# Designing a nanobody against an Imm33-like protein

The target is an Imm33-like domain-containing protein from Hymenobacter, or possibly one domain of it. Its binding site consists mainly of strands and loops bearing aromatic, aliphatic and charged side chains.

Target sequence: MAGFESFVEAQQQVCAAFDVEWKPFGFDAIVGVSRNLGQVPPTHGLRLVSEQDGVEWFLWSGEYTDADDFFEPVHASHLIERAPKVIRYLALSSGFRFLIDDAGYEDVWFDEALLLP

Starting nanobody: EVQLVESGGGLVQAGGSLRLSCAASGFSISDYWGYWYRQAPGKEREWVAAIRDDGTTKYADSVKGRFTISRDNSKNTVYLQMNSLKPEDTAVYYCNVLRREGLFPSPSYWGQGTQVTVSS

Modelled complex:
């Protein structure tokens, strides 16, 4: 469908902007999301290093809490409806994080702390 | 207790200048990133400028070259210097701060806003 091609192009543009080799992030990959993802600004994301087959991307909206069930695992395809604006960042490598809002703010940066165990 | 208070708004003629202040009390802004947003009646809120804890700044295209965000950690305050003001800059200006402490950032704080009115 037309939307998939635009997501790939957007991912490639973001990776190029940060000098990251683009590798597709498949829609069947599992991401951790807050229950309210996409419902309130701002939306955050960060990519941790996973030991094996684990979730690397954690995405949330509004305030973070350390509740054990704050993040739920979903296929990345769910983001097409829940939070399409985050998909463009998902091809960034581990260590990257972002913050976006609904008022035009966007920031993407690398955080070495995300690479630590 | 914890507050952010914006000040410095007012009525000014087009081409004029204003300096907004966002003073924090009850906490230190030194580890926070600072932000200014604005909202005109009947319009969506719009991001204006940001300043990181290390002093790095970013601006919306509509204000770049005219507005300057700054911070003074010793006064616990974030500023917005607005020059060459235009009627389209008329809005309530809001200050927001975001703590970058820890792996997952803490909730941010917002001020109540200060009105800026630019007459033609």
């Amino acid at each position: 469908m037309a939307g998939f091609e635009s997501f790939v192009e957007a991912q490639q543009q973001v990776c190029a902007a940060f000098d990251v080799e683009w590798k597709p992030f498949g829609f069947d990959a599992i991401v951790g999301v807050s229950r309210n993802l996409g419902q309130v600004p701002p939306t955050h994301g960060l990519r941790l290093v996973s030991e094996q087959d684990g979730v690397e991307w954690f995405l949330w909206s509004g305030e973070y809490t350390d509740a054990d069930d704050f993040f739920e695992p979903v296929h990345a395809s769910h983001l097409i409806e829940r939070a399409p604006k985050v998909i463009r960042y998902l091809a960034l490598s581990s260590g990257f994080r972002f913050l976006i809002d609904d008022a035009g703010y966007e920031d993407v940066w690398f955080d070495e702390a995300l690479l630590l165990p | 207790e914890v507050q952010l208070v914006e000040s410095g708004g007012g009525l000014v003629q087009a081409g004029g200048s204003l300096r907004l202040s966002c003073a924090a009390s009850g906490f230190s802004i030194s580890d926070y990133w600072g932000y200014w947003y604005r909202q005109a009646p009947g319009k969506e809120r719009e991001w204006v400028a940001a300043i990181r804890d290390d002093g790095t700044t970013k601006y919306a295209d509509s204000v770049k070259g005219r507005f300057t965000i700054s911070r003074d950690n010793s006064k616990n305050t974030v500023y917005l210097q607005m020059n060459s003001l235009k009627p389209e800059d008329t809005a309530v200006y809001y200050c927001n701060v975001l703590r970058r402490e820890g792996l997952f950032p803490s909730p941010s704080y917002w001020g109540q806003g200060t009105q800026v009115t630019v007459s033609s």

Numbering runs sequentially along each chain, without an antibody numbering scheme, and all mutations are in the binder. Every structure and binding effect here is computed, not measured, and may be mistaken.

## p.Leu98Ile, p.Leu103Val and p.Phe104Leu

Binding-wise, this CDR3 variant is predicted to be impaired. Originally, Leu98 grazes target Leu99, Leu103 touches target Leu114 and makes a backbone hydrogen bond to Arg97, and Phe104 rests against target Leu46, Trp60, Tyr64 and Phe71. The variant has no reliable pose. Smaller side chains may underfill these hydrophobic surfaces, but no single mutation can be blamed.

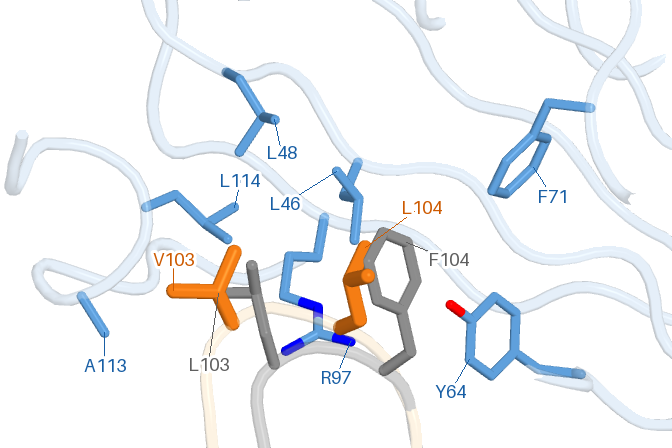
Mutations p.Leu103Val and p.Phe104Leu near target Leu46, Tyr64, Phe71 and Leu114, with old side chains gray, new ones orange and target residues blue. Here and below, any dashes link polar atoms that lie close in one sampled model; some don't hold up in repeat predictions, and the text doesn't count them.

## p.Ala50Asp and p.Lys58Arg

Modeling suggests that, with these CDR2 mutations, the binder loses affinity. Ala50 lies against target Tyr105, while Lys58 forms a salt bridge with target Asp107 and a hydrogen bond to the Glu106 backbone. No dependable pose emerges afterward. Arginine preserves the charge, so the new aspartate near an acidic patch is a plausible, though unproven, cause.

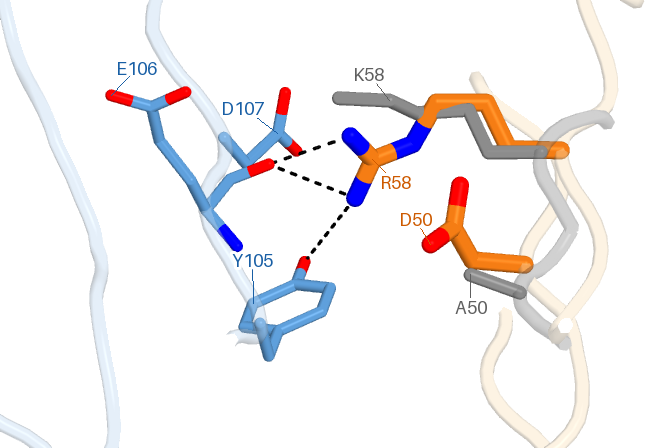
Mutations p.Ala50Asp and p.Lys58Arg beside target Tyr105, Glu106 and Asp107.

## p.Pro105Gly

Placed in the starting design, this CDR3 mutation shifts predicted binding unfavorably. Pro105 sits against target Trp60, and with glycine the placement of the binder becomes uncertain. Glycine removes both a packing surface and a backbone restraint, which this version of the loop may need.

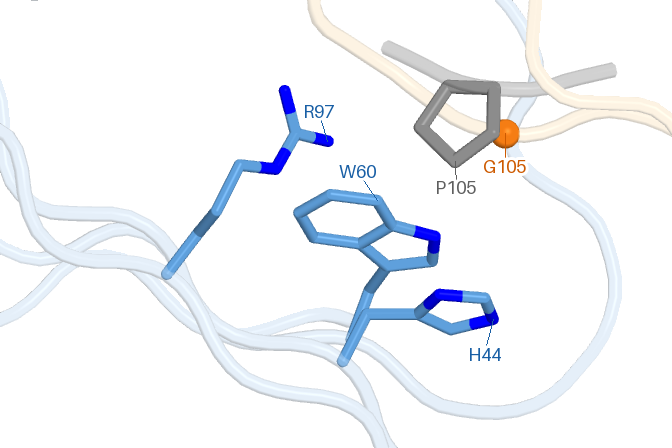
Mutation p.Pro105Gly near target His44, Trp60 and Arg97.

## p.Tyr35Asn and p.Leu98Trp

In predicted binding, this variant is improved, and it becomes the best design so far. In CDR1, Asn35 only brushes target Tyr105, against which Tyr35 was packed. In CDR3, Trp98 reaches target Pro42, Leu99 and Tyr105, where leucine only grazed Leu99. The large indole may use room freed at position 35, although this pair cannot separate their contributions. The gain comes despite Arg100 leaving target Trp109 and Phe104 leaving target Phe71.

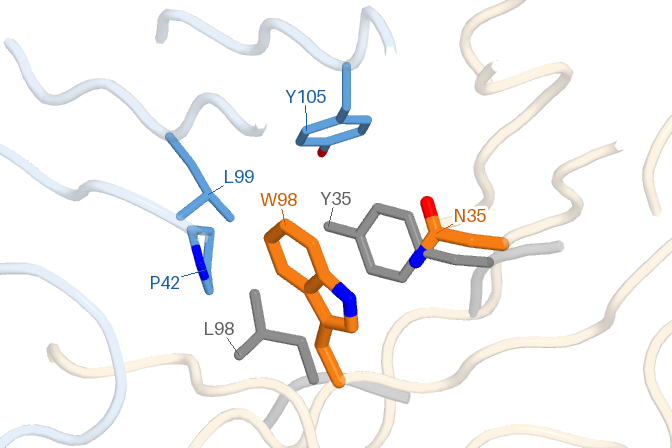
Mutations p.Tyr35Asn and p.Leu98Trp with target Pro42, Leu99 and Tyr105.

## p.Lys58Gln

Modeling suggests that this CDR2 mutation costs the binder much of its affinity. In the best design so far, Lys58 lies against target Asp107, whereas the glutamine variant has no convincing pose. A positive charge probably matters beside this acidic residue, even without a steady salt bridge.

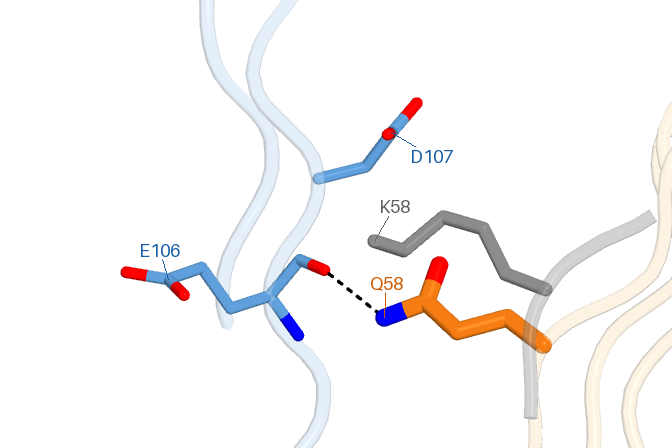
Mutation p.Lys58Gln beside target Glu106 and Asp107.

## p.Asn35Pro

Introduced into the best design so far, this CDR1 mutation moves predicted binding in an unfavorable direction. Proline packs against target Tyr105 more fully than asparagine does, and Arg100 regains target Trp109, so the contacts do not explain the loss. Proline lacks a backbone amide hydrogen and may disturb the binder's strand.

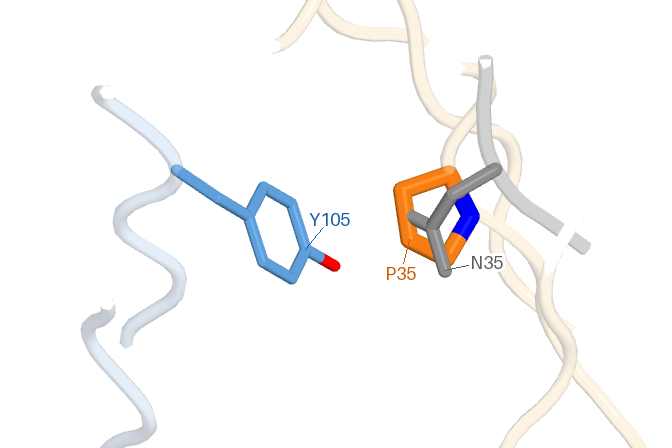
Mutation p.Asn35Pro next to target Tyr105.

## p.Arg52Ala, p.Phe104Ile and p.Pro105Arg

This variant's predicted binding is severely impaired. Beforehand, Arg52 in CDR2 pairs with target Asp107 and leans on Trp109. In CDR3, Phe104 contacts target Trp60 and Tyr64, and Pro105 touches target His44. The variant cannot be placed with confidence. Losing a salt bridge, removing an aromatic ring and adding positive charge near target Arg97 could each contribute.

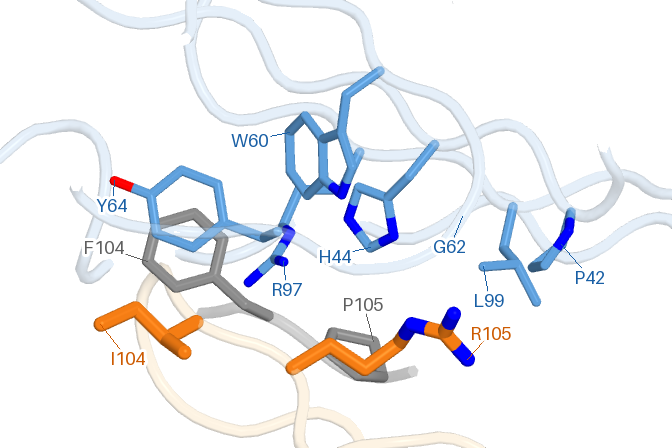
Mutations p.Phe104Ile and p.Pro105Arg near target His44, Trp60, Tyr64 and Arg97.

## p.Arg99Lys, p.Pro105Gly and p.Ser106Tyr

Modeling suggests that, with these CDR3 mutations, the binder gains substantial affinity, making this the best design so far. Position 99 has no lasting target contact before or after, and Gly105 gives up proline's contact with target His44. Tyr106, however, settles against target Pro42, His44 and Leu99, where serine made no stable contact.

Elsewhere, Trp98 trades target Pro42 for Trp109, Trp33 meets target Asp107, and Arg52 gains a hydrogen bond to the target's Val108 backbone. Glycine at 105 was unfavorable alone in the starting design, but here its flexibility may help the neighboring ring fit. The credit belongs to the combination.

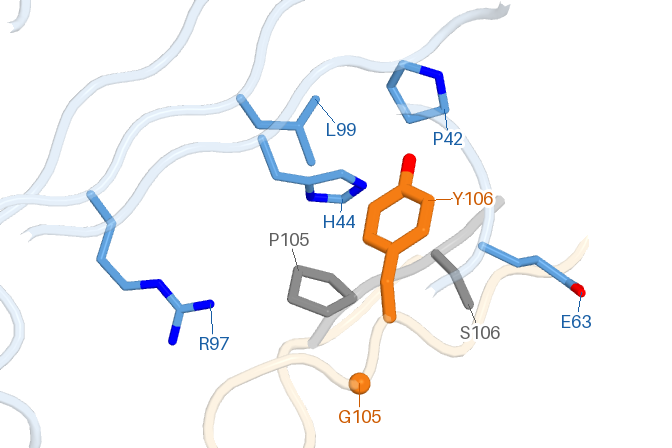
Mutations p.Pro105Gly and p.Ser106Tyr near target Pro42, His44 and Leu99.

## p.Arg100Tyr

Added to the best design so far, this CDR3 mutation shifts predicted binding favorably and is carried forward. Arg100 forms a salt bridge with target Asp111 but also presses against the like-charged Arg97. Tyr100 hydrogen-bonds to target His44 and packs against His44, Arg97 and Trp109. Relief of repulsion and broader packing apparently outweigh the lost bridge.

In addition, Gly102 gains a backbone hydrogen bond to target Arg97, while Lys58 contacts target Tyr105 and bridges to Asp107.

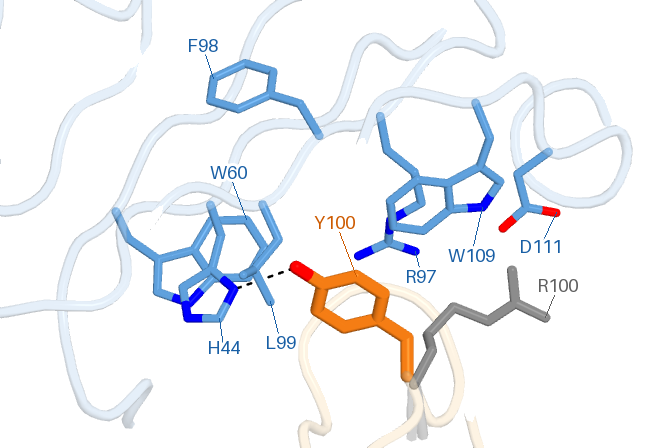
Mutation p.Arg100Tyr among target His44, Arg97, Trp109 and Asp111.

## p.Tyr106Phe

Binding-wise, this CDR3 variant is predicted to be essentially unchanged, and Tyr106 stays. Phenylalanine keeps the contacts with target His44 and Leu99 but not Pro42, and Lys58 slips off target Tyr105. The ring therefore seems to matter more than its hydroxyl.

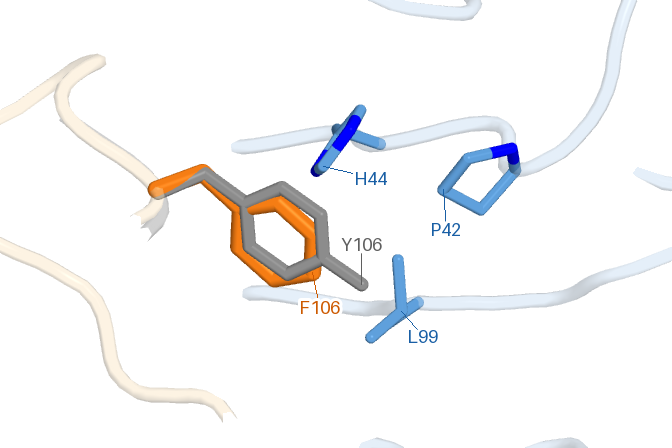
Mutation p.Tyr106Phe against target Pro42, His44 and Leu99.

## p.Phe104Leu and p.Tyr106Phe

Modeling suggests that this CDR3 pair lowers affinity. Leu104 still touches target Trp60 and Tyr64 but no longer reaches Leu46 or Phe71, while Phe106 keeps the partners of Tyr106. Ala50 and Lys58 lose target Tyr105, and Gly102 loses its bond to target Arg97. Since p.Tyr106Phe alone is about neutral, the smaller side chain at 104 is the likely cause.

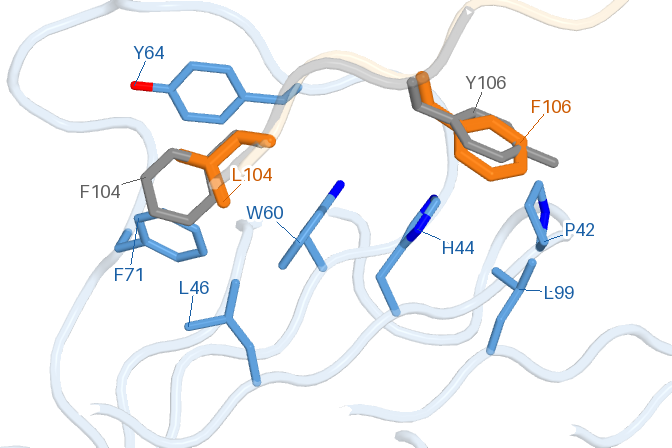
Mutations p.Phe104Leu and p.Tyr106Phe with target His44, Leu46, Trp60, Tyr64 and Phe71.

## p.Tyr100Gln, p.Gly102Met and p.Phe104Tyr

Placed in the best design so far, these CDR3 mutations shift predicted binding sharply for the worse, leaving no trustworthy pose. Glutamine removes the ring lying against target His44, Arg97 and Trp109. Methionine may hinder the backbone shape that lets Gly102 bond to target Arg97, and tyrosine brings a hydroxyl to the largely hydrophobic pocket around Phe104. Their individual costs remain unknown.

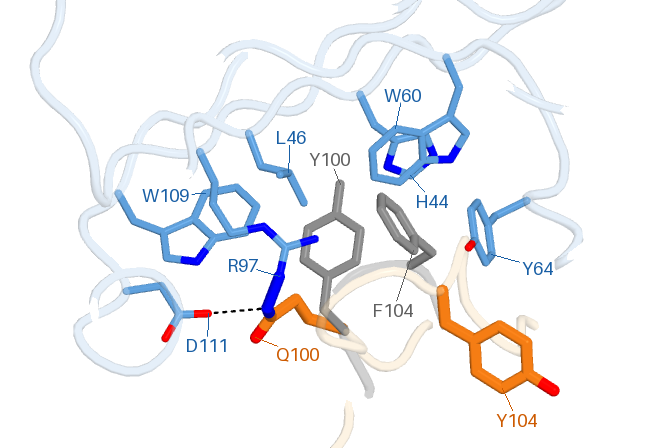
Mutations p.Tyr100Gln and p.Phe104Tyr near target His44, Trp60, Tyr64, Arg97 and Trp109.

## p.Ala50Pro, p.Arg52Phe and p.Phe104Gln

In predicted binding, this variant is greatly impaired, and its pose is unresolved. In CDR2, proline replaces the alanine against target Tyr105 and may distort the strand, while phenylalanine cannot reproduce the polar bonds from Arg52 to target Asp107 and Val108. In CDR3, glutamine offers a polar amide to the pocket that held Phe104. Any of these could be damaging.

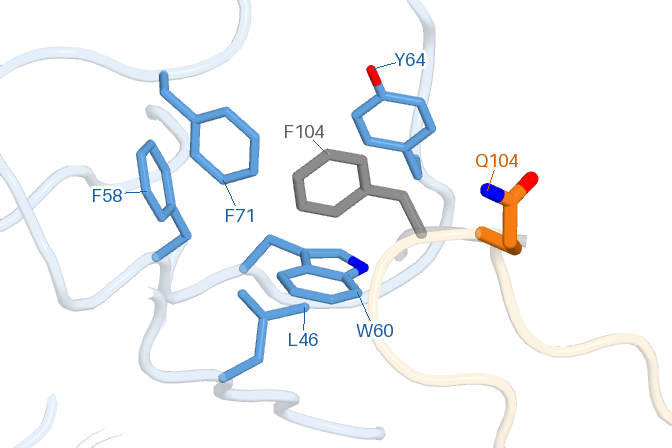
Mutation p.Phe104Gln, with the variant laid onto the earlier design's pose, near target Leu46, Trp60, Tyr64 and Phe71.

## p.Asn35Tyr

Modeling suggests that, upon this CDR1 reversion, the binder loses a great deal of affinity. Like Asn35 at this stage, tyrosine packs against target Tyr105, and it even adds a hydrogen bond. However, Trp33 loses target Asp107, Arg52 its bond to target Val108, and Lys58 its contact with target Tyr105. The bulky ring probably crowds an interface now shared with Trp98, so one new bond comes at its neighbors' expense.

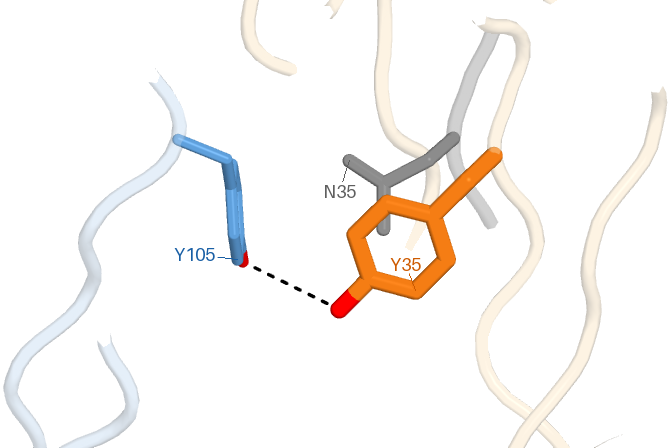
Mutation p.Asn35Tyr beside target Tyr105.

## p.Ala50Phe and p.Phe104Met

Introduced into the best design so far, this pair shifts predicted binding unfavorably. In CDR2, Phe50 adds target Asp107 to alanine's contact with Tyr105, but Lys58 loses both its salt bridge and its packing there. In CDR3, Met104 keeps the partners of phenylalanine and Leu103 gains target Leu114, while Gly102 loses its bond to target Arg97. The new ring may displace the lysine, though flexible methionine could also be a poorer fit.

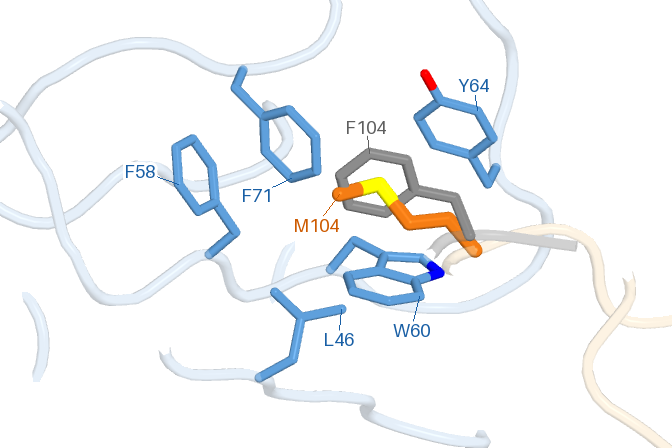
Mutation p.Phe104Met among target Leu46, Trp60, Tyr64 and Phe71.

## p.Asn35Tyr and p.Leu103Phe

This variant's predicted binding is strongly impaired. In CDR3, Phe103 keeps leucine's contact with target Leu48 and backbone bond to Arg97, and also reaches Ala113 and Leu114. In CDR1, Tyr35 again hydrogen-bonds to target Tyr105, with the same losses at Trp33, Arg52 and Lys58. The reversion could account for the decline, and the added packing at 103 does not rescue it.

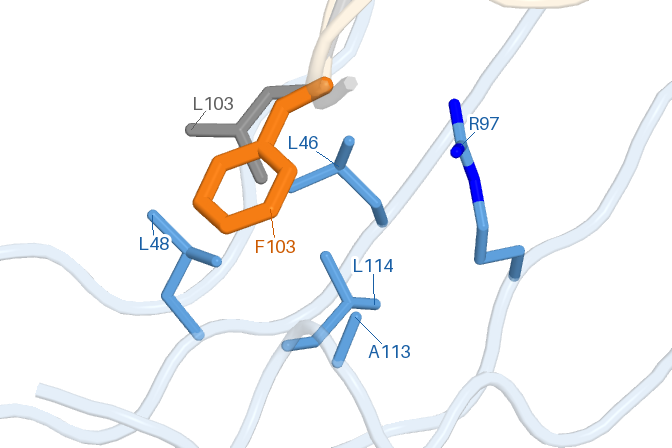
Mutation p.Leu103Phe near target Leu48, Arg97, Ala113 and Leu114.

## The final design

The best design overall carries p.Tyr35Asn, p.Leu98Trp, p.Arg99Lys, p.Arg100Tyr, p.Pro105Gly and p.Ser106Tyr. It is predicted to bind far better than the starting nanobody, with a confidently modeled interface.

Final sequence: EVQLVESGGGLVQAGGSLRLSCAASGFSISDYWGNWYRQAPGKEREWVAAIRDDGTTKYADSVKGRFTISRDNSKNTVYLQMNSLKPEDTAVYYCNVWKYEGLFGYPSYWGQGTQVTVSS

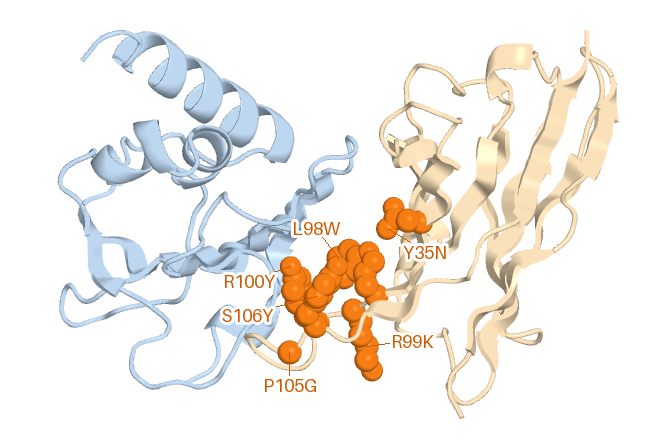
The whole final complex, with the target pale blue, the binder pale orange and side chains that differ from the start as orange spheres.

## What this target wants

The predictions favor an aromatic CDR3: Trp98 against target Leu99, Tyr105 and Trp109, neutral Tyr100 beside target His44 and Arg97, and tyrosine or phenylalanine at 106 over target His44 and Leu99. Phe104 suits the pocket of target Leu46, Trp60, Tyr64 and Phe71. Every variant replacing it fares worse, although each includes other mutations. Glycine at 105 is favored only as part of the remodeled loop.

Outside CDR3, the predictions favor positive Arg52 and Lys58 near target Asp107, and compact Asn35 and Ala50 against target Tyr105. Unvaried contacts complete the interface, with Trp33 on target Asp107 and Trp109, and framework residues Tyr37 and Trp47 hydrogen-bonding to target Asp101 and Ala103, respectively.

They argue against positive charge at 100, a neutral residue at 58, and tyrosine or proline at 35 alongside Trp98. More tentatively, they also discourage bulk or negative charge at 50 and smaller or polar side chains at 104.